The target is an OB domain-containing protein, or possibly one domain of it.

Target sequence: MEHARPRFIRDMREGEKVSVVGLVVSKSETGYVILDDGTGQATVLVPSDDVLRSIRPGEPIRVIGSVIGEGEIRSYLVQPMKGLDMELYREYMKLREKLKREKDDNQT

Starting nanobody, numbered sequentially along the chain: EVQLVESGGGLVQTGDSLRLSCAASGSISNFYIMAWFRQAPGKQRELVARVIIDGTTYYADFAKVRFTISRDTAKQTVYLQMSSLRPEDTAVYYCAVPYRPREYWGQGTQVTVSS

Predicted structure:
């Protein structure tokens, strides 16, 4: 079973299944949104029109998908993150990564 | 630069079928999504269908039964098979591909369905 890995946009790698949280900068008629998490921007492909219509610029969303190219994600799931403070989320993610490094170092 | 060229439109009667084609050419290859849109006179442009590179398809509600989108990735071509055409299907049909920061659109092909 493949699990989506929480990632900052700058850290995602082609071929990974990722979970990314960011603000919607814009969306296109043809099937993508631009997502910004403060570390970079990703092009998120949203082929389902029902899902695309539900996305609003300026709101935070979580995207679960596959990284298909540099800065590109093919989405499988889009979840609204209503009320999320992106600055606090970024601080949480930085702390989470620091604690994972300290845990890995202590288990060597 | 990407160019999209649609073909296959025309004047047909209610109940007829048509197959639209759109060939993509230029410096970019292997689009992840290719799509068909349509615009009837006096109306907003609307999605007909999208197909992604693995062949998975997505349809607008009006298209789910009567229309089939497909692609030939080797030829960089997307197709729209339209069946049981009705006068309300009369529109200019556009091929489109998403690309940041711009979207690429073809010139459109007219489909006219008479009673």
């Amino acid at each position: 079973m493949e699990h989506a890995r929480p990632r900052f946009i700058r850290d995602m790698r082609e071929g990974e299944k990722v979970s990314v949280v960011g603000l919607v900068v814009s969306k296109s008629e043809t099937g993508y949104v631009i997502l910004d998490d403060g570390t970079g921007q990703a092009t998120v492909l949203v082929p389902s029109d029902d899902v695309l219509r539900s996305i609003r610029p300026g709101e935070p969303i979580r995207v679960i998908g596959s990284v298909i190219g540099e800065g590109e994600i093919r989405s499988y799931l889009v979840q609204p993150m209503k009320g999320l403070d992106m600055e606090l989320y970024r601080e949480y993610m930085k702390l989470r990564e620091k604690l994972k490094r300290e845990k890995d170092d202590n288990q060597t | 630069e990407v160019q999209l060229v649609e073909s296959g439109g025309g004047l047909v009667q209610t109940g007829d079928s048509l197959r639209l084609s759109c060939a993509a050419s230029g410096s970019i290859s292997n689009f992840y999504i290719m799509a068909w849109f349509r615009q009837a006179p006096g109306k907003q442009r609307e999605l007909v269908a999208r197909v992604i590179i693995d062949g998975t398809t997505y349809y607008a509600d009006f298209a789910k039964v009567r229309f089939t989108i497909s692609r030939d990735t080797a030829k960089q071509t997307v197709y729209l098979q339209m069946s049981s055409l009705r006068p309300e299907d009369t529109a200019v049909y556009y091929c489109a591909v998403p690309y940041r920061p711009r979207e690429y659109w073809g010139q459109g092909t007219q489909v006219t369905v008479s009673s």

All structures and binding outcomes described here are computed rather than measured.

## Trial 1: Pro101Arg and Glu103Asp

With Pro101Arg and Glu103Asp in place in CDR3, the target is predicted to be engaged better than by the starting design, the first parent. Pro101 only grazes the target's Tyr32, whereas arginine forms a backbone hydrogen bond with it, lies against Ile34, and hydrogen-bonds to Gln41 and Thr43. The shorter Asp103 keeps a hydrogen bond to the target's Thr30 and eases the close approach to Glu29, a like charge. Either change could account for the gain, and both are carried forward.

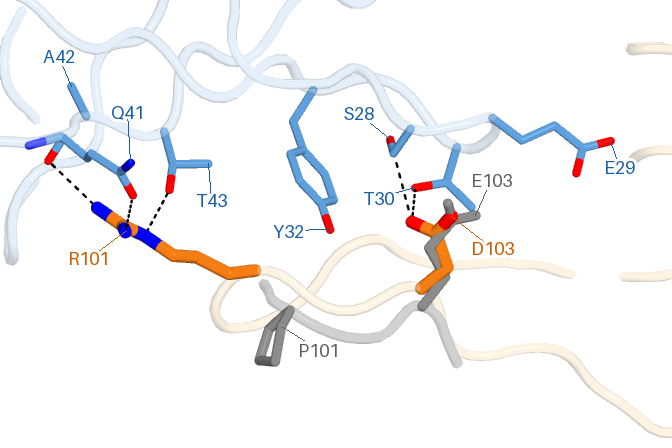
Pro101Arg and Glu103Asp near the target's Glu29, Thr30, Gln41 and Thr43, with old side chains gray, new ones orange and target residues blue. Here and below, any dashes link polar atoms that lie close in one sampled model; the text counts only contacts that most of the models share.

## Trial 2: Arg50Tyr and Arg101Val

Binding is examined for the Arg50Tyr and Arg101Val variant, and the predicted result is a large loss relative to the parent. No reliable complex emerges. In the parent, Arg50 of CDR2 hydrogen-bonds to the target backbone at Glu29, Thr30 and Pro47 and forms a salt bridge with Asp49. Tyrosine lacks the charge and multiple donors for this role, while valine cannot reproduce the side-chain hydrogen bonds of Arg101. The two effects are not separable here.

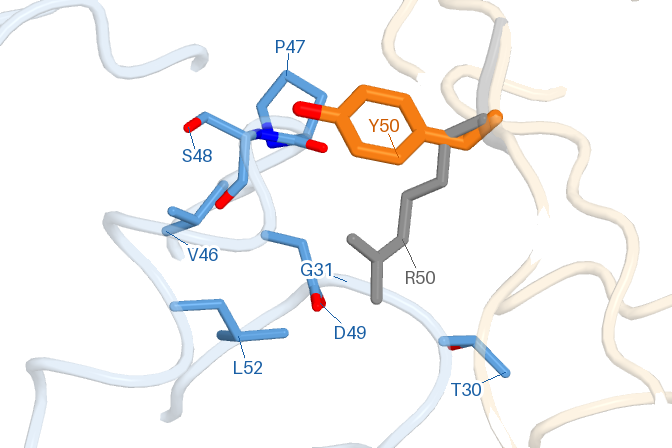
Arg50Tyr, laid onto the parent's pose, near the target's Thr30, Pro47 and Asp49.

## Trial 3: Arg100Leu and Asp103His

Judged against the parent, Arg100Leu with Asp103His confers greatly diminished predicted binding. The variant cannot be placed on the target with confidence. Arg100 has only a glancing contact with the target's Glu72, while Asp103 is hydrogen-bonded to Thr30. Replacing that small carboxylate with a ring is the likelier cause, although the lost charge at position 100 may contribute.

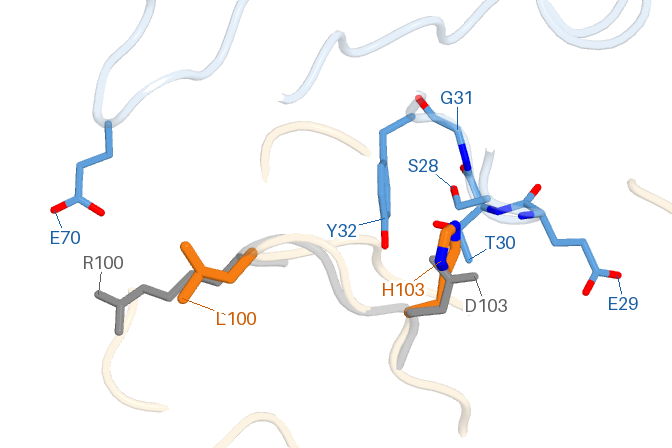
Arg100Leu and Asp103His, laid onto the parent's pose, with the target's Thr30, Tyr32 and Glu70.

## Trial 4: Arg50Gln

With Arg50Gln alone, the target is predicted to be engaged far worse than by the parent. Again no dependable binding position is found. Glutamine can donate hydrogen bonds, but it is shorter and neutral, so polarity alone appears insufficient to link the target's backbone with Asp49.

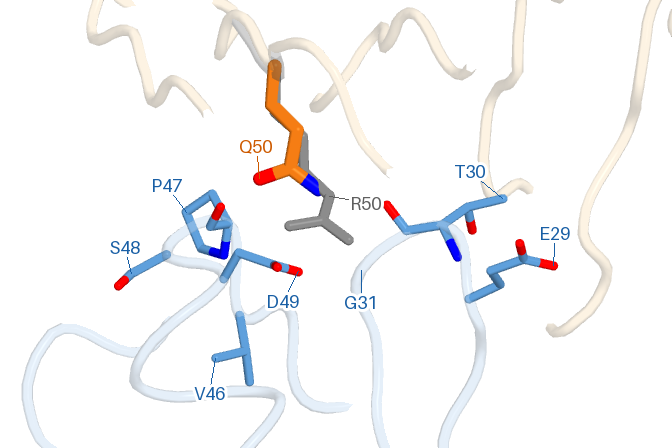
Arg50Gln, laid onto the parent's pose, near the target's Glu29, Thr30, Pro47 and Asp49.

## Trial 5: Arg101Thr and Arg102Met

For the Arg101Thr and Arg102Met variant, the computed result is a loss of binding relative to the parent. Thr101 merely brushes the target's Ile34 and Thr43 and makes no bond to Gln41. Neither new residue retains its predecessor's backbone hydrogen bond to the target's Tyr32. This stretch of CDR3 seems to loosen, through either change or both.

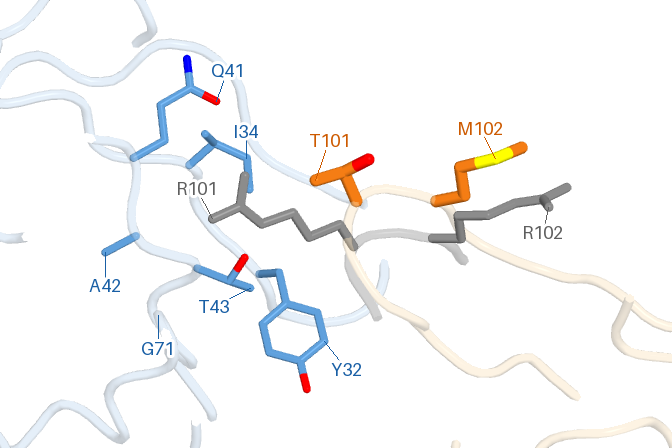
Arg101Thr and Arg102Met near the target's Tyr32, Ile34, Gln41 and Thr43.

## Trial 6: Tyr32Leu

Judged against the parent, Tyr32Leu in the binder's CDR1 confers improved predicted binding. The tyrosine rests against the target's Leu45, Ile68 and Arg74 and hydrogen-bonds to the last. Leucine gives up that bond and contacts Leu45 and Glu72, while the binder's Ile33 trades contact with Pro47 for the target's Thr30 and Tyr32. A smaller aliphatic group may let the loop settle more closely on this partly hydrophobic surface. The variant becomes the parent.

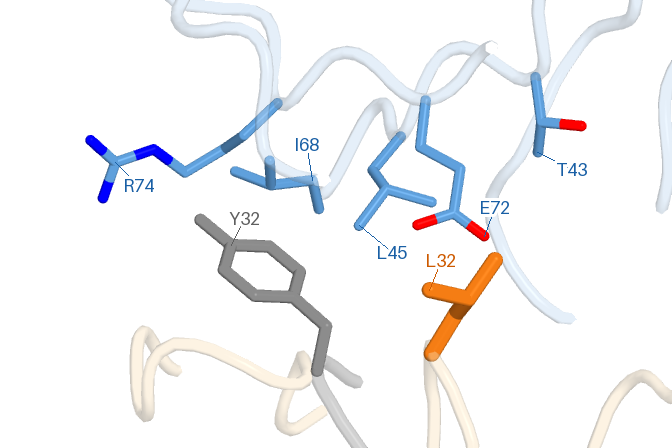
Tyr32Leu beside the target's Leu45, Ile68, Glu72 and Arg74.

## Trial 7: Arg50Thr and Tyr58Phe

With Arg50Thr and Tyr58Phe in CDR2, the target is predicted to be engaged far worse than by the parent. The complex is too uncertain to assign contacts. Phenylalanine preserves the ring that lies along the target's Pro47, Ser48 and Asp49, whereas threonine has neither the reach nor the charge of Arg50. Given the result with glutamine, position 50 is the more probable cause.

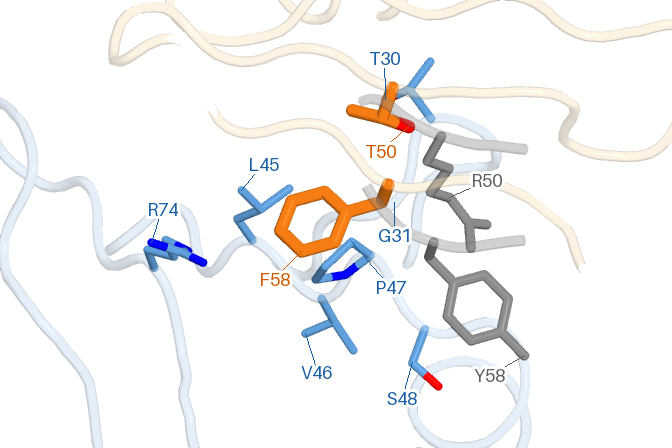
Arg50Thr and Tyr58Phe near the target's Thr30, Pro47 and Ser48.

## Trial 8: Met34Thr

When the Met34Thr variant is examined, the predicted result is approximate parity with the parent. Neither side chain at this CDR1 position makes sustained contact with the target, which probably explains the tolerance. The parent keeps its methionine.

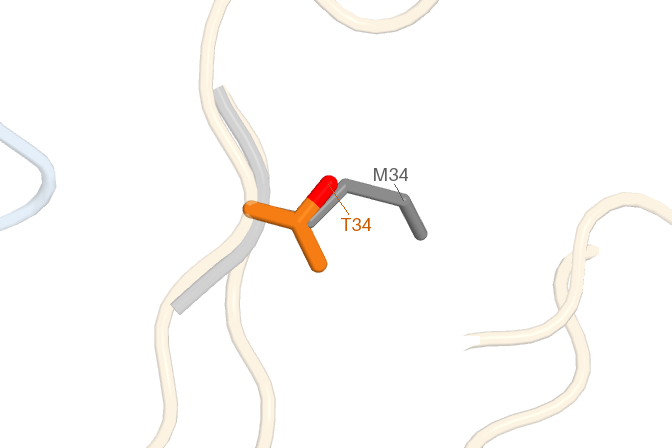
Met34Thr, with no target residue close enough to be drawn.

## Trial 9: Ile33Val and Asp54Thr

Judged against the parent, Ile33Val with Asp54Thr confers sharply diminished predicted binding. Ile33 spans the target's Thr30, Gly31, Tyr32 and Leu45, but valine, one carbon smaller, retains only Thr30. In CDR2, Thr54 still touches the target's Arg74 but cannot form the salt bridge that aspartate makes. The binder's Arg50 also loses its bond to the Pro47 backbone. Both packing and charge pairing suffer, in unknown proportions.

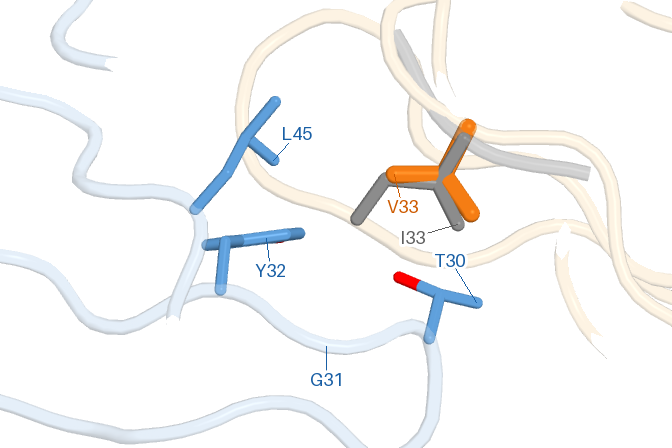
Ile33Val beside the target's Thr30, Gly31, Tyr32 and Leu45.

## Trial 10: Ala96Ile and Asp103Glu

With Ala96Ile and Asp103Glu in CDR3, the target is predicted to be engaged much less well than by the parent. Isoleucine presses against the target's Thr30, which alanine scarcely reaches. Glu103 bonds to Ser28, giving up the hydrogen bonds of Asp103 to Thr30 and the Glu29 backbone, and the binder's Arg50 also loses that backbone. Added bulk may crowd this target loop. Glutamate does bond to Thr30 in the starting design, so it cannot be assumed to be the sole cause.

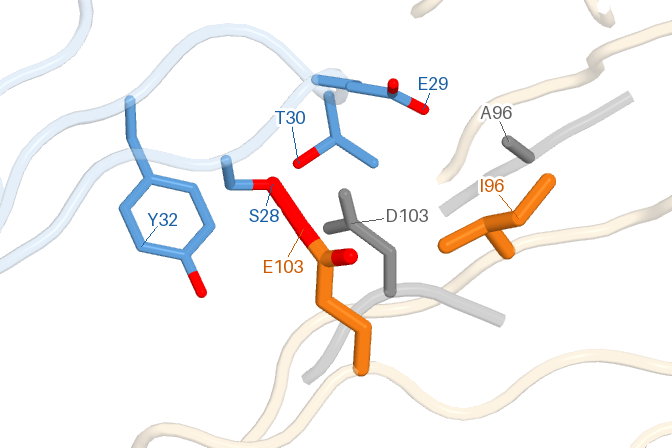
Ala96Ile and Asp103Glu near the target's Ser28, Glu29 and Thr30.

## Trial 11: Arg50Lys and Thr56Leu

For the Arg50Lys and Thr56Leu variant, the computed result is a large loss of binding relative to the parent. Lysine keeps the positive charge and the bonds to the target backbone at Thr30 and Pro47, but misses Glu29 and the Asp49 salt bridge. Position 56 only skims the target's Arg74 with either residue. Although Leu56 may contribute, the pattern suggests that arginine's broad guanidinium group serves more partners at once than a single amine can.

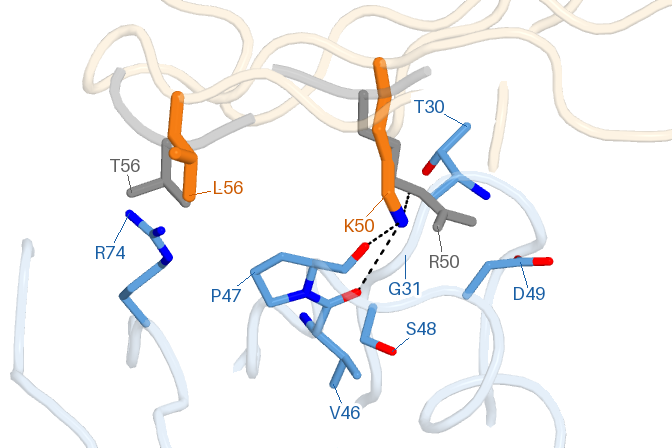
Arg50Lys and Thr56Leu near the target's Thr30, Pro47, Asp49 and Arg74.

## Trial 12: Asp54Trp

Judged against the parent, Asp54Trp confers greatly diminished predicted binding. No trustworthy arrangement of the complex is obtained. The change removes the salt bridge to the target's Arg74 and introduces a bulky ring. Threonine also lacks that bridge, so charge pairing is a plausible common explanation, with crowding a possible further cost here.

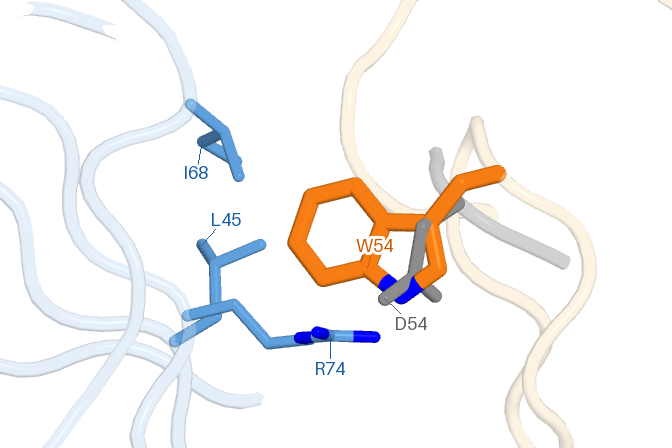
Asp54Trp, laid onto the parent's pose, near the target's Leu45, Ile68 and Arg74.

## Trial 13: Tyr58Val

With Tyr58Val in place, the target is predicted to be engaged about as well as by the parent. Valine keeps contact with the target's Pro47 but not Ser48 or Asp49, and the binder's Thr56 gains a hydrogen bond to Arg74. The ring and its hydroxyl thus appear dispensable, which further implicates Arg50Thr in trial 7. The change is not carried forward.

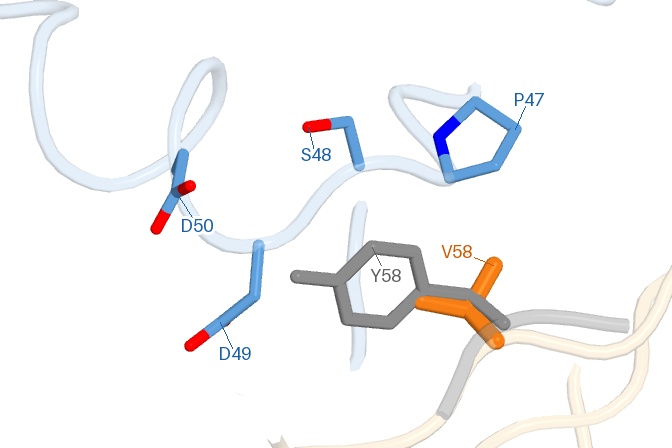
Tyr58Val beside the target's Pro47, Ser48 and Asp49.

## Trial 14: Arg101Val

When Arg101Val is examined alone, the predicted result is a loss of binding relative to the parent. Valine preserves the backbone hydrogen bond to the target's Tyr32 and the contact with Ile34, but cannot bond to Gln41. A long polar side chain therefore seems useful here. The loss is milder than in trial 2, consistent with a substantial cost from Arg50Tyr there.

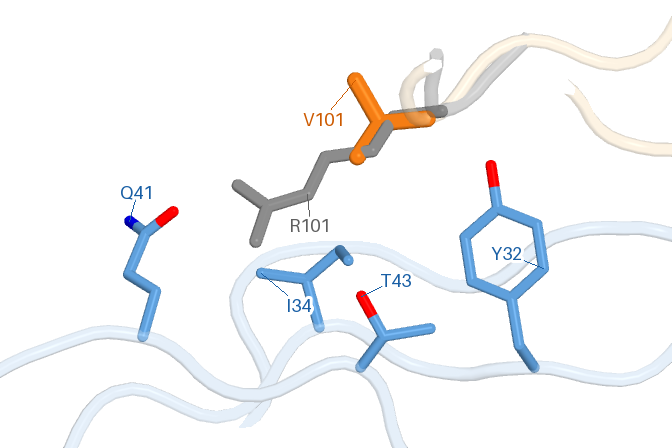
Arg101Val near the target's Tyr32, Ile34, Gln41 and Thr43.

## Trial 15: Asp103Gly

Judged against the parent, Asp103Gly confers far weaker predicted binding. The variant has no well-defined position on the target. Glycine removes the side chain with which Asp103 holds the target's Glu29–Thr30 loop, and it may also make CDR3 more flexible. Shortening alone evidently does not help, and a hydrogen-bonding carboxylate appears to matter.

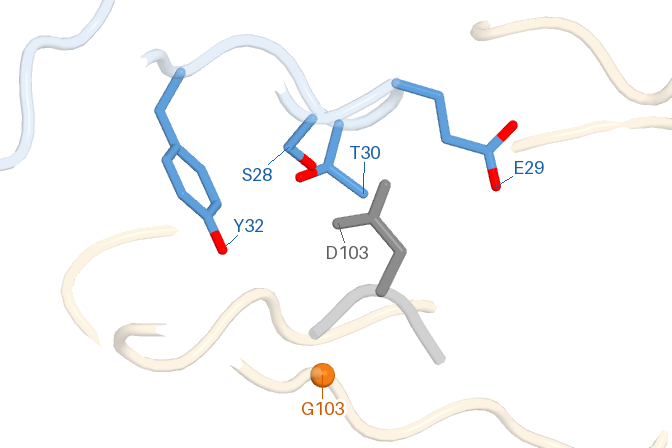
Asp103Gly, laid onto the parent's pose, near the target's Ser28, Glu29 and Thr30.

## Trial 16: Pro98Ala

With Pro98Ala in CDR3, the target is predicted to be engaged better than by the parent. Proline touches the target's Thr30 and Tyr32, and alanine only Tyr32, so the local contacts do not explain the gain. Elsewhere, the binder's Arg101 adds packing and a backbone bond to Gln41, and Thr56 bonds to Arg74, although Arg50 loses some packing. Removing the proline ring may free the loop to seat better. The change is kept.

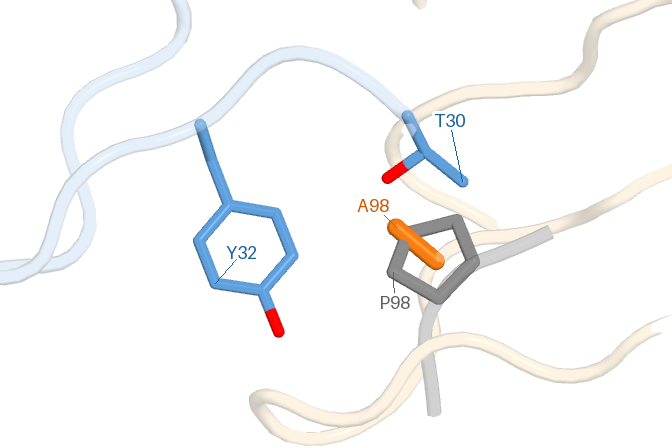
Pro98Ala beside the target's Thr30 and Tyr32.

## The resulting design

The best design carries Tyr32Leu, Pro98Ala, Pro101Arg and Glu103Asp. It is predicted to bind far better than the starting nanobody, with a confidently modelled interface.

Final sequence: EVQLVESGGGLVQTGDSLRLSCAASGSISNFLIMAWFRQAPGKQRELVARVIIDGTTYYADFAKVRFTISRDTAKQTVYLQMSSLRPEDTAVYYCAVAYRRRDYWGQGTQVTVSS

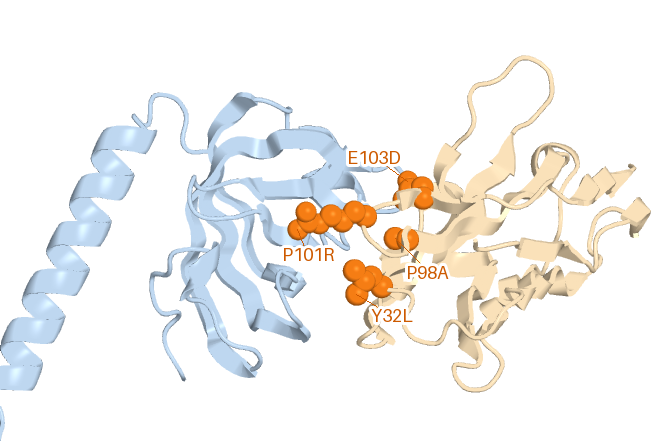
The whole final complex, with the target pale blue, the binder pale orange and side chains that differ from the start as orange spheres.

## What the target wants

The predictions favor a binder that holds the target's Glu29–Thr30 loop with arginine at position 50 and aspartate at 103, the arginine also reaching Pro47 and Asp49. They further favor aspartate at 54 to pair with the target's Arg74, and arginine at 101 to reach Gln41 and Thr43. The binder's Arg102 adds a backbone bond to the target's Tyr32, and its framework Arg45 pairs with Glu29, though neither is tested alone.

Between these polar anchors, the preference is for compact nonpolar side chains: leucine at 32 against the target's Leu45, alanine at 98 against its Tyr32 and, on less direct evidence, isoleucine at 33. Binder positions 34 and 58 tolerate smaller residues. The predictions argue against replacing Arg50, even with lysine, against removing the carboxylate at 54 or 103, against shortening the side chain at 101, and, more tentatively, against adding bulk beside the target's Thr30.